The starting design is a 119-residue nanobody that lays all three of its CDR loops against the helices of a coiled coil domain-containing protein from Bacteroidales. All structures and binding effects described here are computed predictions, not experimental findings.

Target sequence: MNKEDFKQKTRELLDELKEFIDNLEQKADEIAEDAREGYYEQLNNLKGLRDNLAIKLEQYESLSDTKWDVIKESAGDFFDSVAEAWKKSFSKVTEAFKKE

Starting nanobody: DVQLVESGGGLVQAGGSLRLSCAASGFTGVALLMYWGRQAPGKGREWVSGITRSGGLIAYASSVKGRFTISRDNAKNTLYLQMNNLKPEDTALYYCARWESGGNGRLYWGQGTQVTVSS

Predicted starting complex, target first:
């Protein structure tokens, strides 16, 4: 993955995560009472993920191609951890919306 | 009427492959998130794989990572799951889910397509 592909993927992911967080905030009152604590915990985790993605995008915006070659494997690992955190949060918030 | 219809299931020998499709109809936008889940008889639902609108985030359950590939065609409102090196433990009803984009955030589910893997 080159630096421009990483930046583009990070920006797209950040935009989609922002949209997902906004939707969750708008629907917070529809959550079953017994699921609300877990729902807000996951919402806060997603907001932390959003902030980390924004920081990563800013940090990597100014990197030289030489410095990019040093860290690009770590960038892949970062995406894997983002995907895992999002998967866990998404699974838990969808349980809170139990549509029968 | 909004609808999600899964297809492509069937009976396959262990080590084989299947490609599932989930066609969405009646929706007015491109889904923020789509995913596959599965449920074996007598077991709870298991999240299998998800993909965002842009494809910028793709995630897999550890039990299927490296064997399954999720993809989507936004122009056709269709979600796919390529399943390779199938195992008997992959036997389940596979269903897709769609997170509706926009202000509502509503989650929709399909009826499912049966996948049976024989040894």
């Amino acid at each position: 993955m080159n630096k421009e592909d990483f930046k583009q993927k990070t920006r797209e992911l950040l935009d989609e995560l922002k949209e997902f967080i906004d939707n969750l905030e708008q629907k917070a009152d529809e959550i079953a009472e017994d699921a609300r604590e877990g729902y807000y915990e996951q919402l806060n985790n997603l907001k932390g993920l959003r902030d980390n993605l924004a920081i990563k995008l800013e940090q990597y915006e100014s990197l030289s191609d030489t410095k990019w070659d040093v860290i690009k494997e770590s960038a892949g690992d970062f995406f894997d951890s983002v995907a895992e955190a999002w998967k866990k949060s998404f699974s838990k918030v969808t349980e809170a919306f139990k549509k029968e | 009427d909004v609808q999600l219809v899964e297809s492509g299931g069937g009976l396959v020998q262990a080590g084989g492959s299947l490609r599932l499709s989930c066609a969405a109809s009646g929706f007015t936008g491109v889904a923020l998130l789509m995913y596959w889940g599965r449920q074996a008889p007598g077991k709870g639902r298991e999240w299998v794989s998800g993909i965002t609108r842009s494809g910028g985030l793709i995630a897999y359950a550890s039990s299927v990572k490296g064997r399954f590939t999720i993809s989507r065609d936004n122009a056709k409102n269709t979600l796919y799951l390529q399943m390779n090196n199938l195992k008997p433990e992959d036997t389940a009803l596979y269903y897709c889910a769609r997170w509706e984009s926009g202000g509502n955030g509503r989650l929709y589910w399909g009826q499912g397509t049966q996948v049976t893997v024989s040894s």

Residues are numbered sequentially along each chain, without an antibody numbering scheme. The binder's Leu33 and Tyr35 (CDR1), Leu57 (CDR2) and Trp99 (CDR3) cover a hydrophobic face that includes target Leu13, Phe20, Trp86, Phe90 and Phe97. Alongside it, the binder's Thr52, Arg53 and Ser54 meet an acidic edge formed by target Glu16 and Glu19, while CDR3 reaches target Asn23 and Lys27. This design is the initial running best.

In the Arg53→Asn and Arg106→Asp candidate, the binder's predicted hold on the target is weaker. Arg53 forms a salt bridge with target Glu19 and a backbone hydrogen bond with Glu16, whereas Arg106 in CDR3 has no stable partner. The candidate cannot be placed reliably, but a shift toward negative charge plausibly suits the acidic edge poorly.

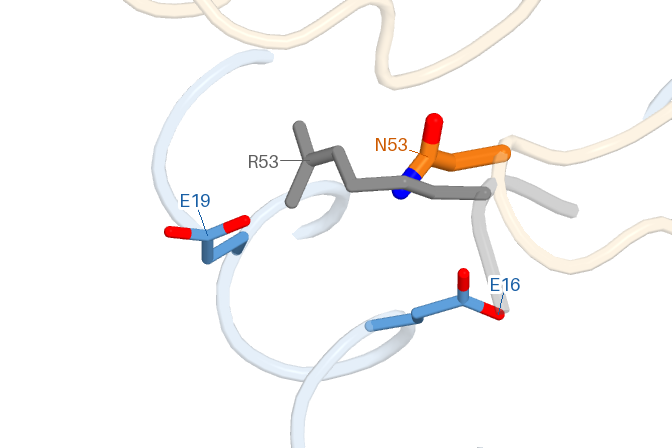
Arg53→Asn beside target Glu16 and Glu19, with the old side chain in gray, the new one in orange and target residues in blue. In every panel, a dashed line is a polar contact in that particular model; the description keeps to bonds found in a majority of the models.

For Leu32→His with Thr52→His, the predicted affinity declines. Leu32 in CDR1 rests against target Glu16, Glu19 and Phe20, and Thr52 hydrogen-bonds to Glu16 while touching Trp86. No dependable pose emerges; the histidine rings may fit badly where the acidic and aromatic surfaces meet.

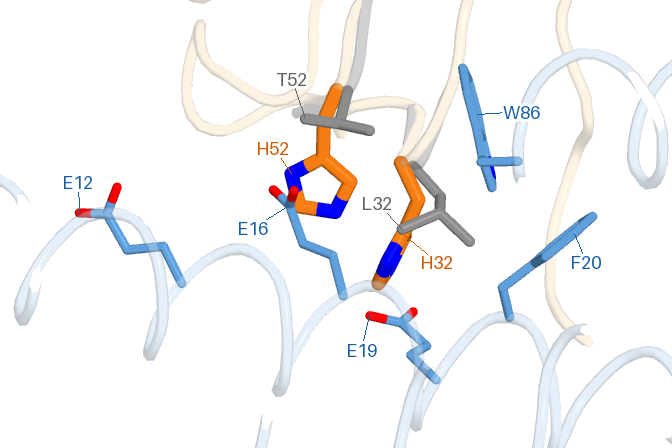
Leu32→His and Thr52→His, laid onto the earlier design's pose, near target Glu12, Glu16, Glu19, Phe20 and Trp86.

Pairing Leu32→Tyr with Arg53→Asn brings a predicted loss in complex formation. The mutations enlarge the side chain next to target Phe20 and remove the charge that pairs with Glu19. Either could be responsible, and the new contacts are uncertain.

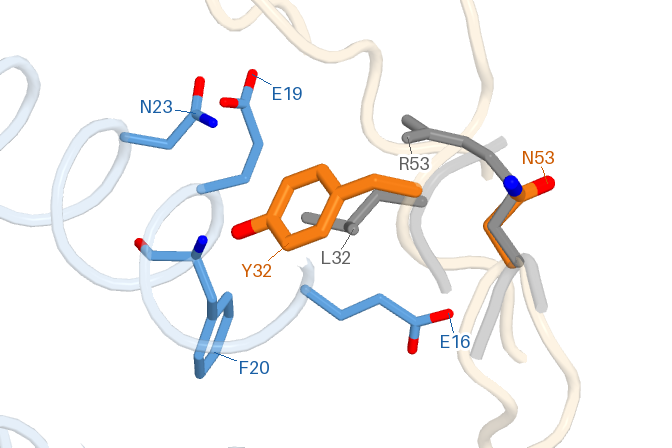
Leu32→Tyr and Arg53→Asn with target Glu16, Glu19, Phe20 and Asn23.

With Leu57→Phe and Gly102→Tyr, the binder is expected to rank below the running best. Leu57 sits among target Leu13, Val82, Ala83 and Trp86, and Gly102 in CDR3 makes a backbone hydrogen bond with Asn23. The model finds no convincing placement, perhaps because aromatic rings crowd one or both sites.

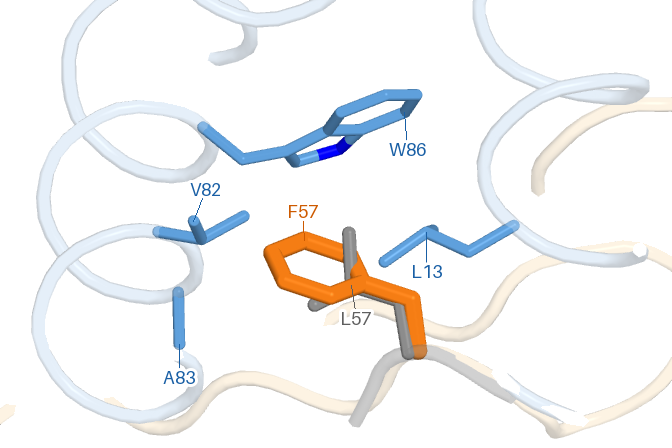
Leu57→Phe among target Leu13, Val82, Ala83 and Trp86.

In terms of predicted binding, Ser54→Asp with Leu57→Phe is a step backward. Ser54 lies against target Glu12 and hydrogen-bonds to Glu16, so aspartate would bring like charges together. The binding mode is unresolved, however, and this likely repulsion cannot be separated from the effect of Phe57.

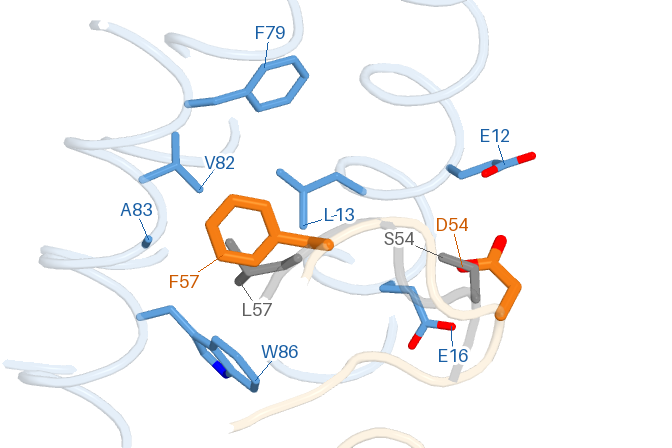
Ser54→Asp and Leu57→Phe with target residues including Glu12, Leu13, Glu16 and Trp86.

In the Leu32→Thr and Gly102→Ala candidate, the modelled hold on the target is weaker, and no trustworthy pose results. Threonine offers less nonpolar surface than leucine to target Phe20, and alanine may restrict the loop backbone near target Asn23. The starting design remains the running best.

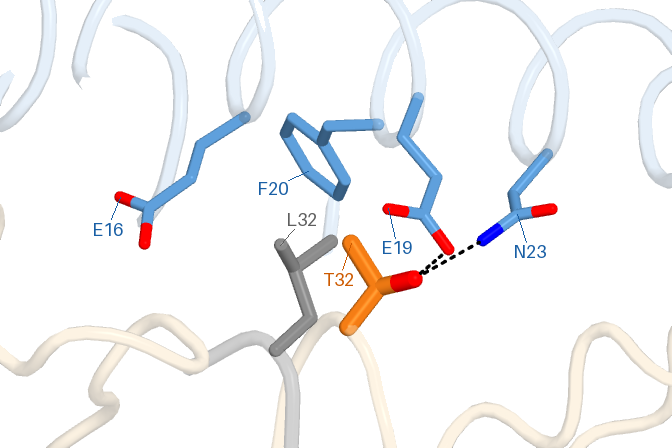
Leu32→Thr beside target Glu16, Glu19, Phe20 and Asn23.

For Leu33→Ser with Gly105→Pro, the predicted affinity improves greatly. Gly105 in CDR3 only grazes target Asn23 and Lys27, whereas proline packs against Asn23, Gln26 and Lys27 and makes a backbone hydrogen bond with Lys27. The binder's Trp99 gains packing and a hydrogen bond with Asn23, and its Ser101 settles against Glu19. Ser33 keeps leucine's contact with target Phe90 but not with Trp86, and the binder's Thr52 loses its hydrogen bond to Glu16. Proline may stiffen CDR3 in a shape that matches the helix, although this comparison cannot divide the credit. Both mutations are carried forward.

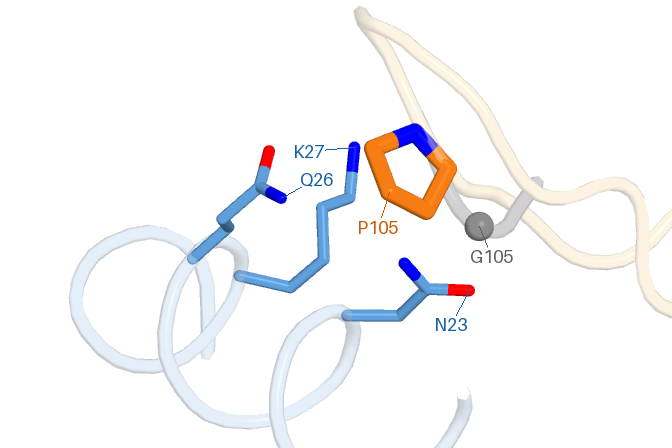
Gly105→Pro against target Asn23, Gln26 and Lys27.

Combining Ile51→Pro with Ser101→Thr gives a computed loss in binding. Thr101 in CDR3 preserves serine's hydrogen bonds to target Glu19 and Asn23. In CDR2, position 51 loses its marginal contact with target Trp86, Thr52 and Leu57 also come away from that ring, and Leu57 leaves Val82. This pattern suggests that proline distorts CDR2.

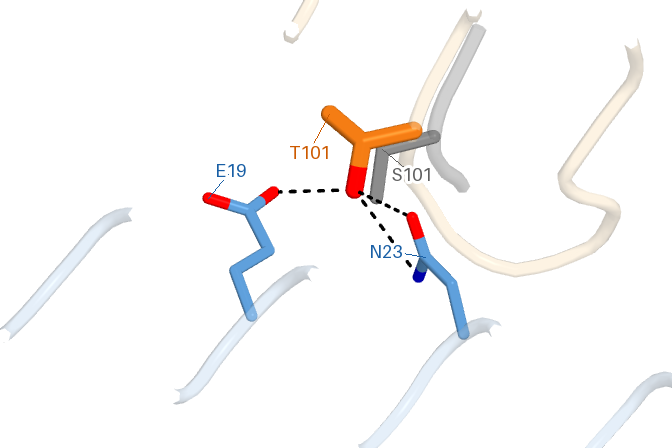
Ser101→Thr beside target Glu19 and Asn23.

With Ser33→Tyr and Ser101→Lys, the binder is predicted to rank far below the running best. Ser33 touches target Phe90, and Ser101 hydrogen-bonds to Glu19 and Asn23. The candidate has no reliable pose. Although lysine complements Glu19 in charge, it may be too long to replace serine's close-range bonds.

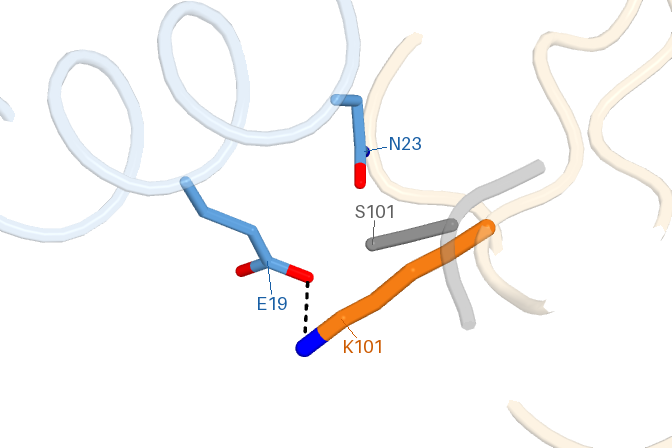
Ser101→Lys beside target Glu19 and Asn23.

In terms of modelled binding, Tyr35→Pro with Arg53→Lys is a large step backward. Tyr35 lies against target Phe90, while Arg53 touches Glu16 and pairs with Glu19. The new contacts cannot be determined. Proline removes an aromatic ring and may disturb the strand beneath it, and lysine keeps the charge but changes its reach and geometry.

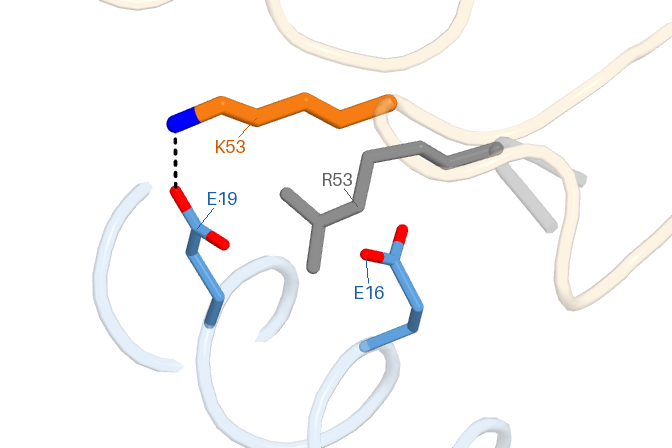
Arg53→Lys near target Glu16 and Glu19.

In the Ile58→Leu and Leu107→Ile candidate, the predicted hold is weaker. Position 58 in CDR2 still only brushes target Ala83, and position 107 in CDR3 still meets Thr94 and Phe97. The binder's Ser33 loses Phe90, while its Thr52 regains the hydrogen bond to Glu16. These small shifts do not clearly explain the result.

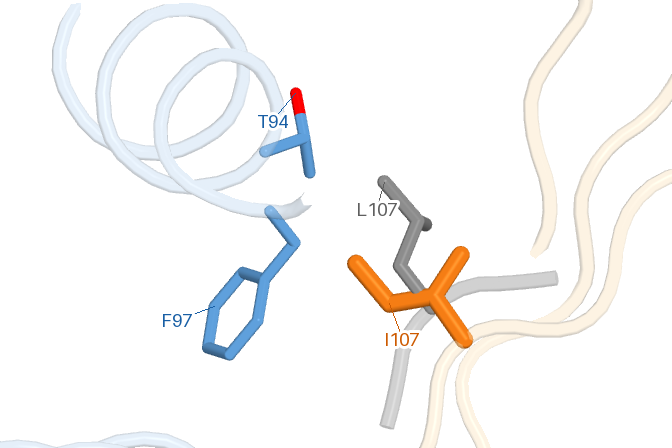
Leu107→Ile against target Thr94 and Phe97.

For Arg53→Val with Ser101→Met, the computed affinity declines sharply. Both original residues engage target Glu19, arginine through a salt bridge and serine through a hydrogen bond. The model cannot settle on a pose, and the nonpolar replacements probably leave that carboxylate without good partners.

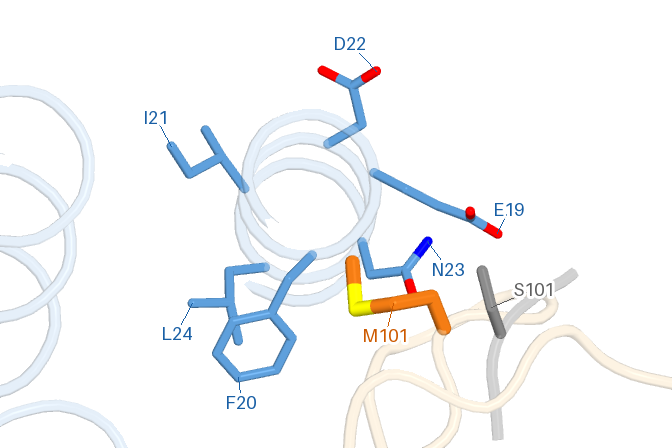
Ser101→Met, laid onto the earlier design's pose, beside target residues Glu19 through Leu24.

Introducing Ser33→Asn with Leu57→Ile yields a predicted gain in complex formation. Asn33 reaches target Trp86 in addition to Phe90, which serine already touches. Ile57 retains leucine's contacts with target Leu13, Val82, Ala83 and Trp86, and the binder's framework Trp47 gains contact with Phe90. A closer fit over the aromatic patch is a plausible cause, though neither mutation is tested alone. Both enter the running best.

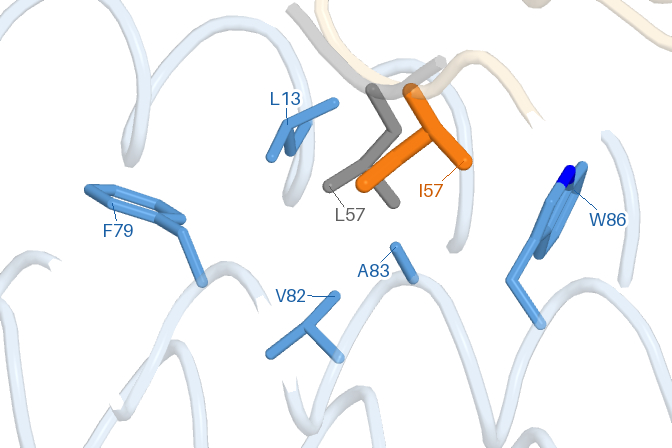
Leu57→Ile among target Leu13, Phe79, Val82, Ala83 and Trp86.

With Ser54→Tyr and Ser101→Thr, the binder is expected to fall far below the running best. Ser54 hydrogen-bonds to target Glu16, and Ser101 to Glu19 and Asn23; the candidate itself cannot be positioned with confidence. Because Thr101 keeps its bonds in the earlier candidate with Pro51, suspicion falls more on the bulky Tyr54.

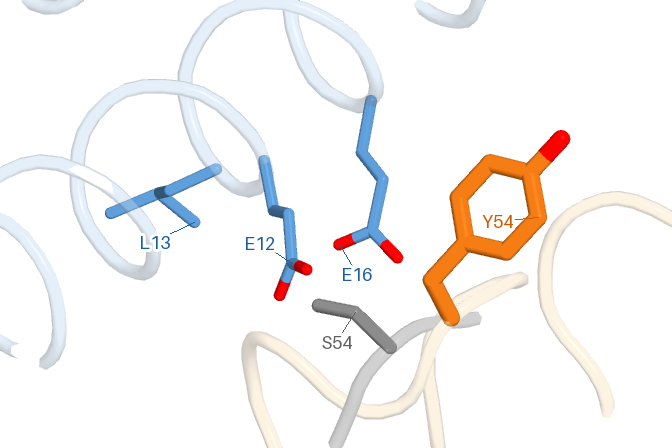
Ser54→Tyr near target Glu12, Leu13 and Glu16.

In terms of predicted binding, Asn33→Tyr with Ile57→Leu is a step backward. Tyr33 still contacts target Trp86 and Phe90, and Leu57 has the same partners as isoleucine. Elsewhere, the binder's Tyr35 loses Thr94 and its Trp47 loses Phe90 and Ser91, which may outweigh a restored bond from Thr52 to Glu16 and packing of Trp99 against Phe90. This candidate has a defined pose and differs from the Tyr33 and Lys101 candidate only at position 101, implicating lysine in that earlier loss of pose.

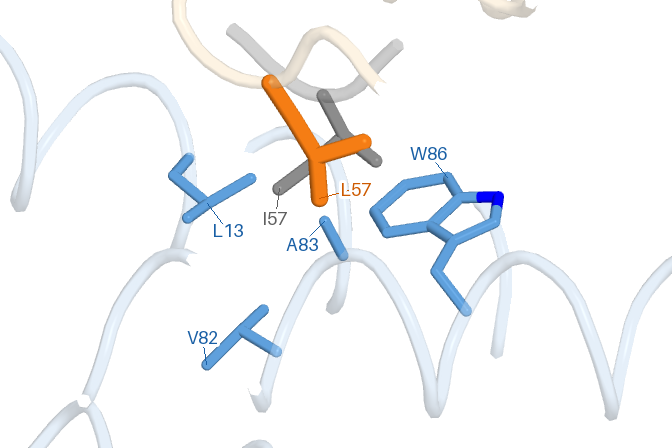
Ile57→Leu among target Leu13, Val82, Ala83 and Trp86.

In the Asn33→Leu and Ile57→Leu candidate, the modelled hold is much weaker. Leu33 keeps target Phe90 but trades Trp86 for Phe20. The binder's Leu57 loses Val82 and its Tyr35 loses Thr94, although Thr52 again bonds to Glu16. Only position 33 distinguishes this candidate from the previous one, so leucine appears less suitable there than tyrosine.

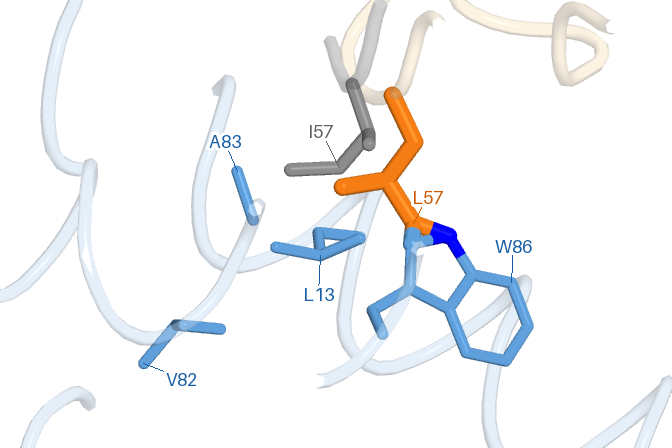
Ile57→Leu with target Leu13, Val82, Ala83 and Trp86 around it.

For Glu100→Gln with Asn104→Glu, the predicted affinity declines steeply. These CDR3 residues make only glancing contact with target Asn23 and Lys27, respectively, and the candidate yields no credible pose. The contacts do not explain so large an effect, though a change in loop shape is possible.

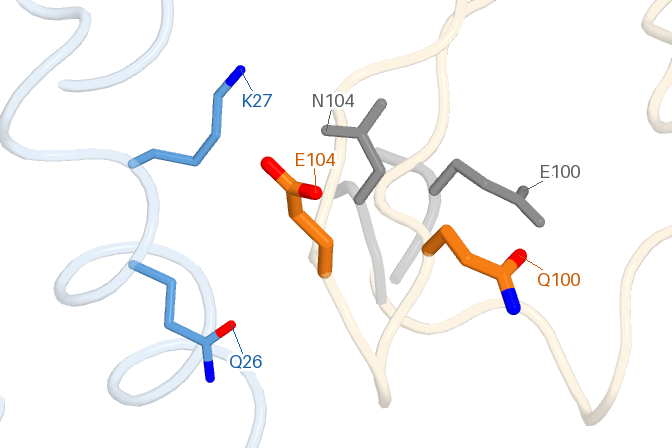
Glu100→Gln and Asn104→Glu near target Gln26 and Lys27.

The best design overall carries Leu33→Asn, Leu57→Ile and Gly105→Pro relative to the start. It is predicted to bind far better than the starting design, and its interface is modelled with moderate confidence.

Final sequence: DVQLVESGGGLVQAGGSLRLSCAASGFTGVALNMYWGRQAPGKGREWVSGITRSGGIIAYASSVKGRFTISRDNAKNTLYLQMNNLKPEDTALYYCARWESGGNPRLYWGQGTQVTVSS

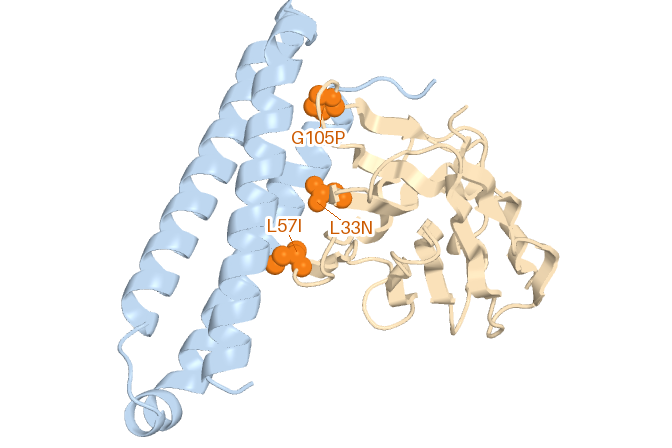
The whole final complex, with the target in pale blue, the binder in pale orange and the side chains that differ from the start as orange spheres.

The predictions favor a binder that covers this target's hydrophobic face while satisfying its polar edge. On the face, they favor the binder's aromatic Tyr35 and Trp47 against Phe90, Trp99 against Phe20, Leu24 and Phe97, and Leu32 beside Phe20. The preferred pairing next to target Trp86 is a compact, polar asparagine at position 33 and an aliphatic isoleucine at 57. Along the edge, they favor Arg53 for the salt bridge to target Glu19, small hydrogen-bonding serines at 54 and 101 for Glu16, Glu19 and Asn23, and proline at 105 against Asn23, Gln26 and Lys27.

Because the mutations come in pairs, most warnings are provisional. The predictions disfavor replacing the binder's Leu32, Arg53 or Gly102, placing acidic or bulky residues at 54, and lengthening the side chain at 101. They also disfavor leucine at 33, phenylalanine at 57 and proline at 35 or 51, and they support keeping Glu100 and Asn104 even though these hardly touch the target.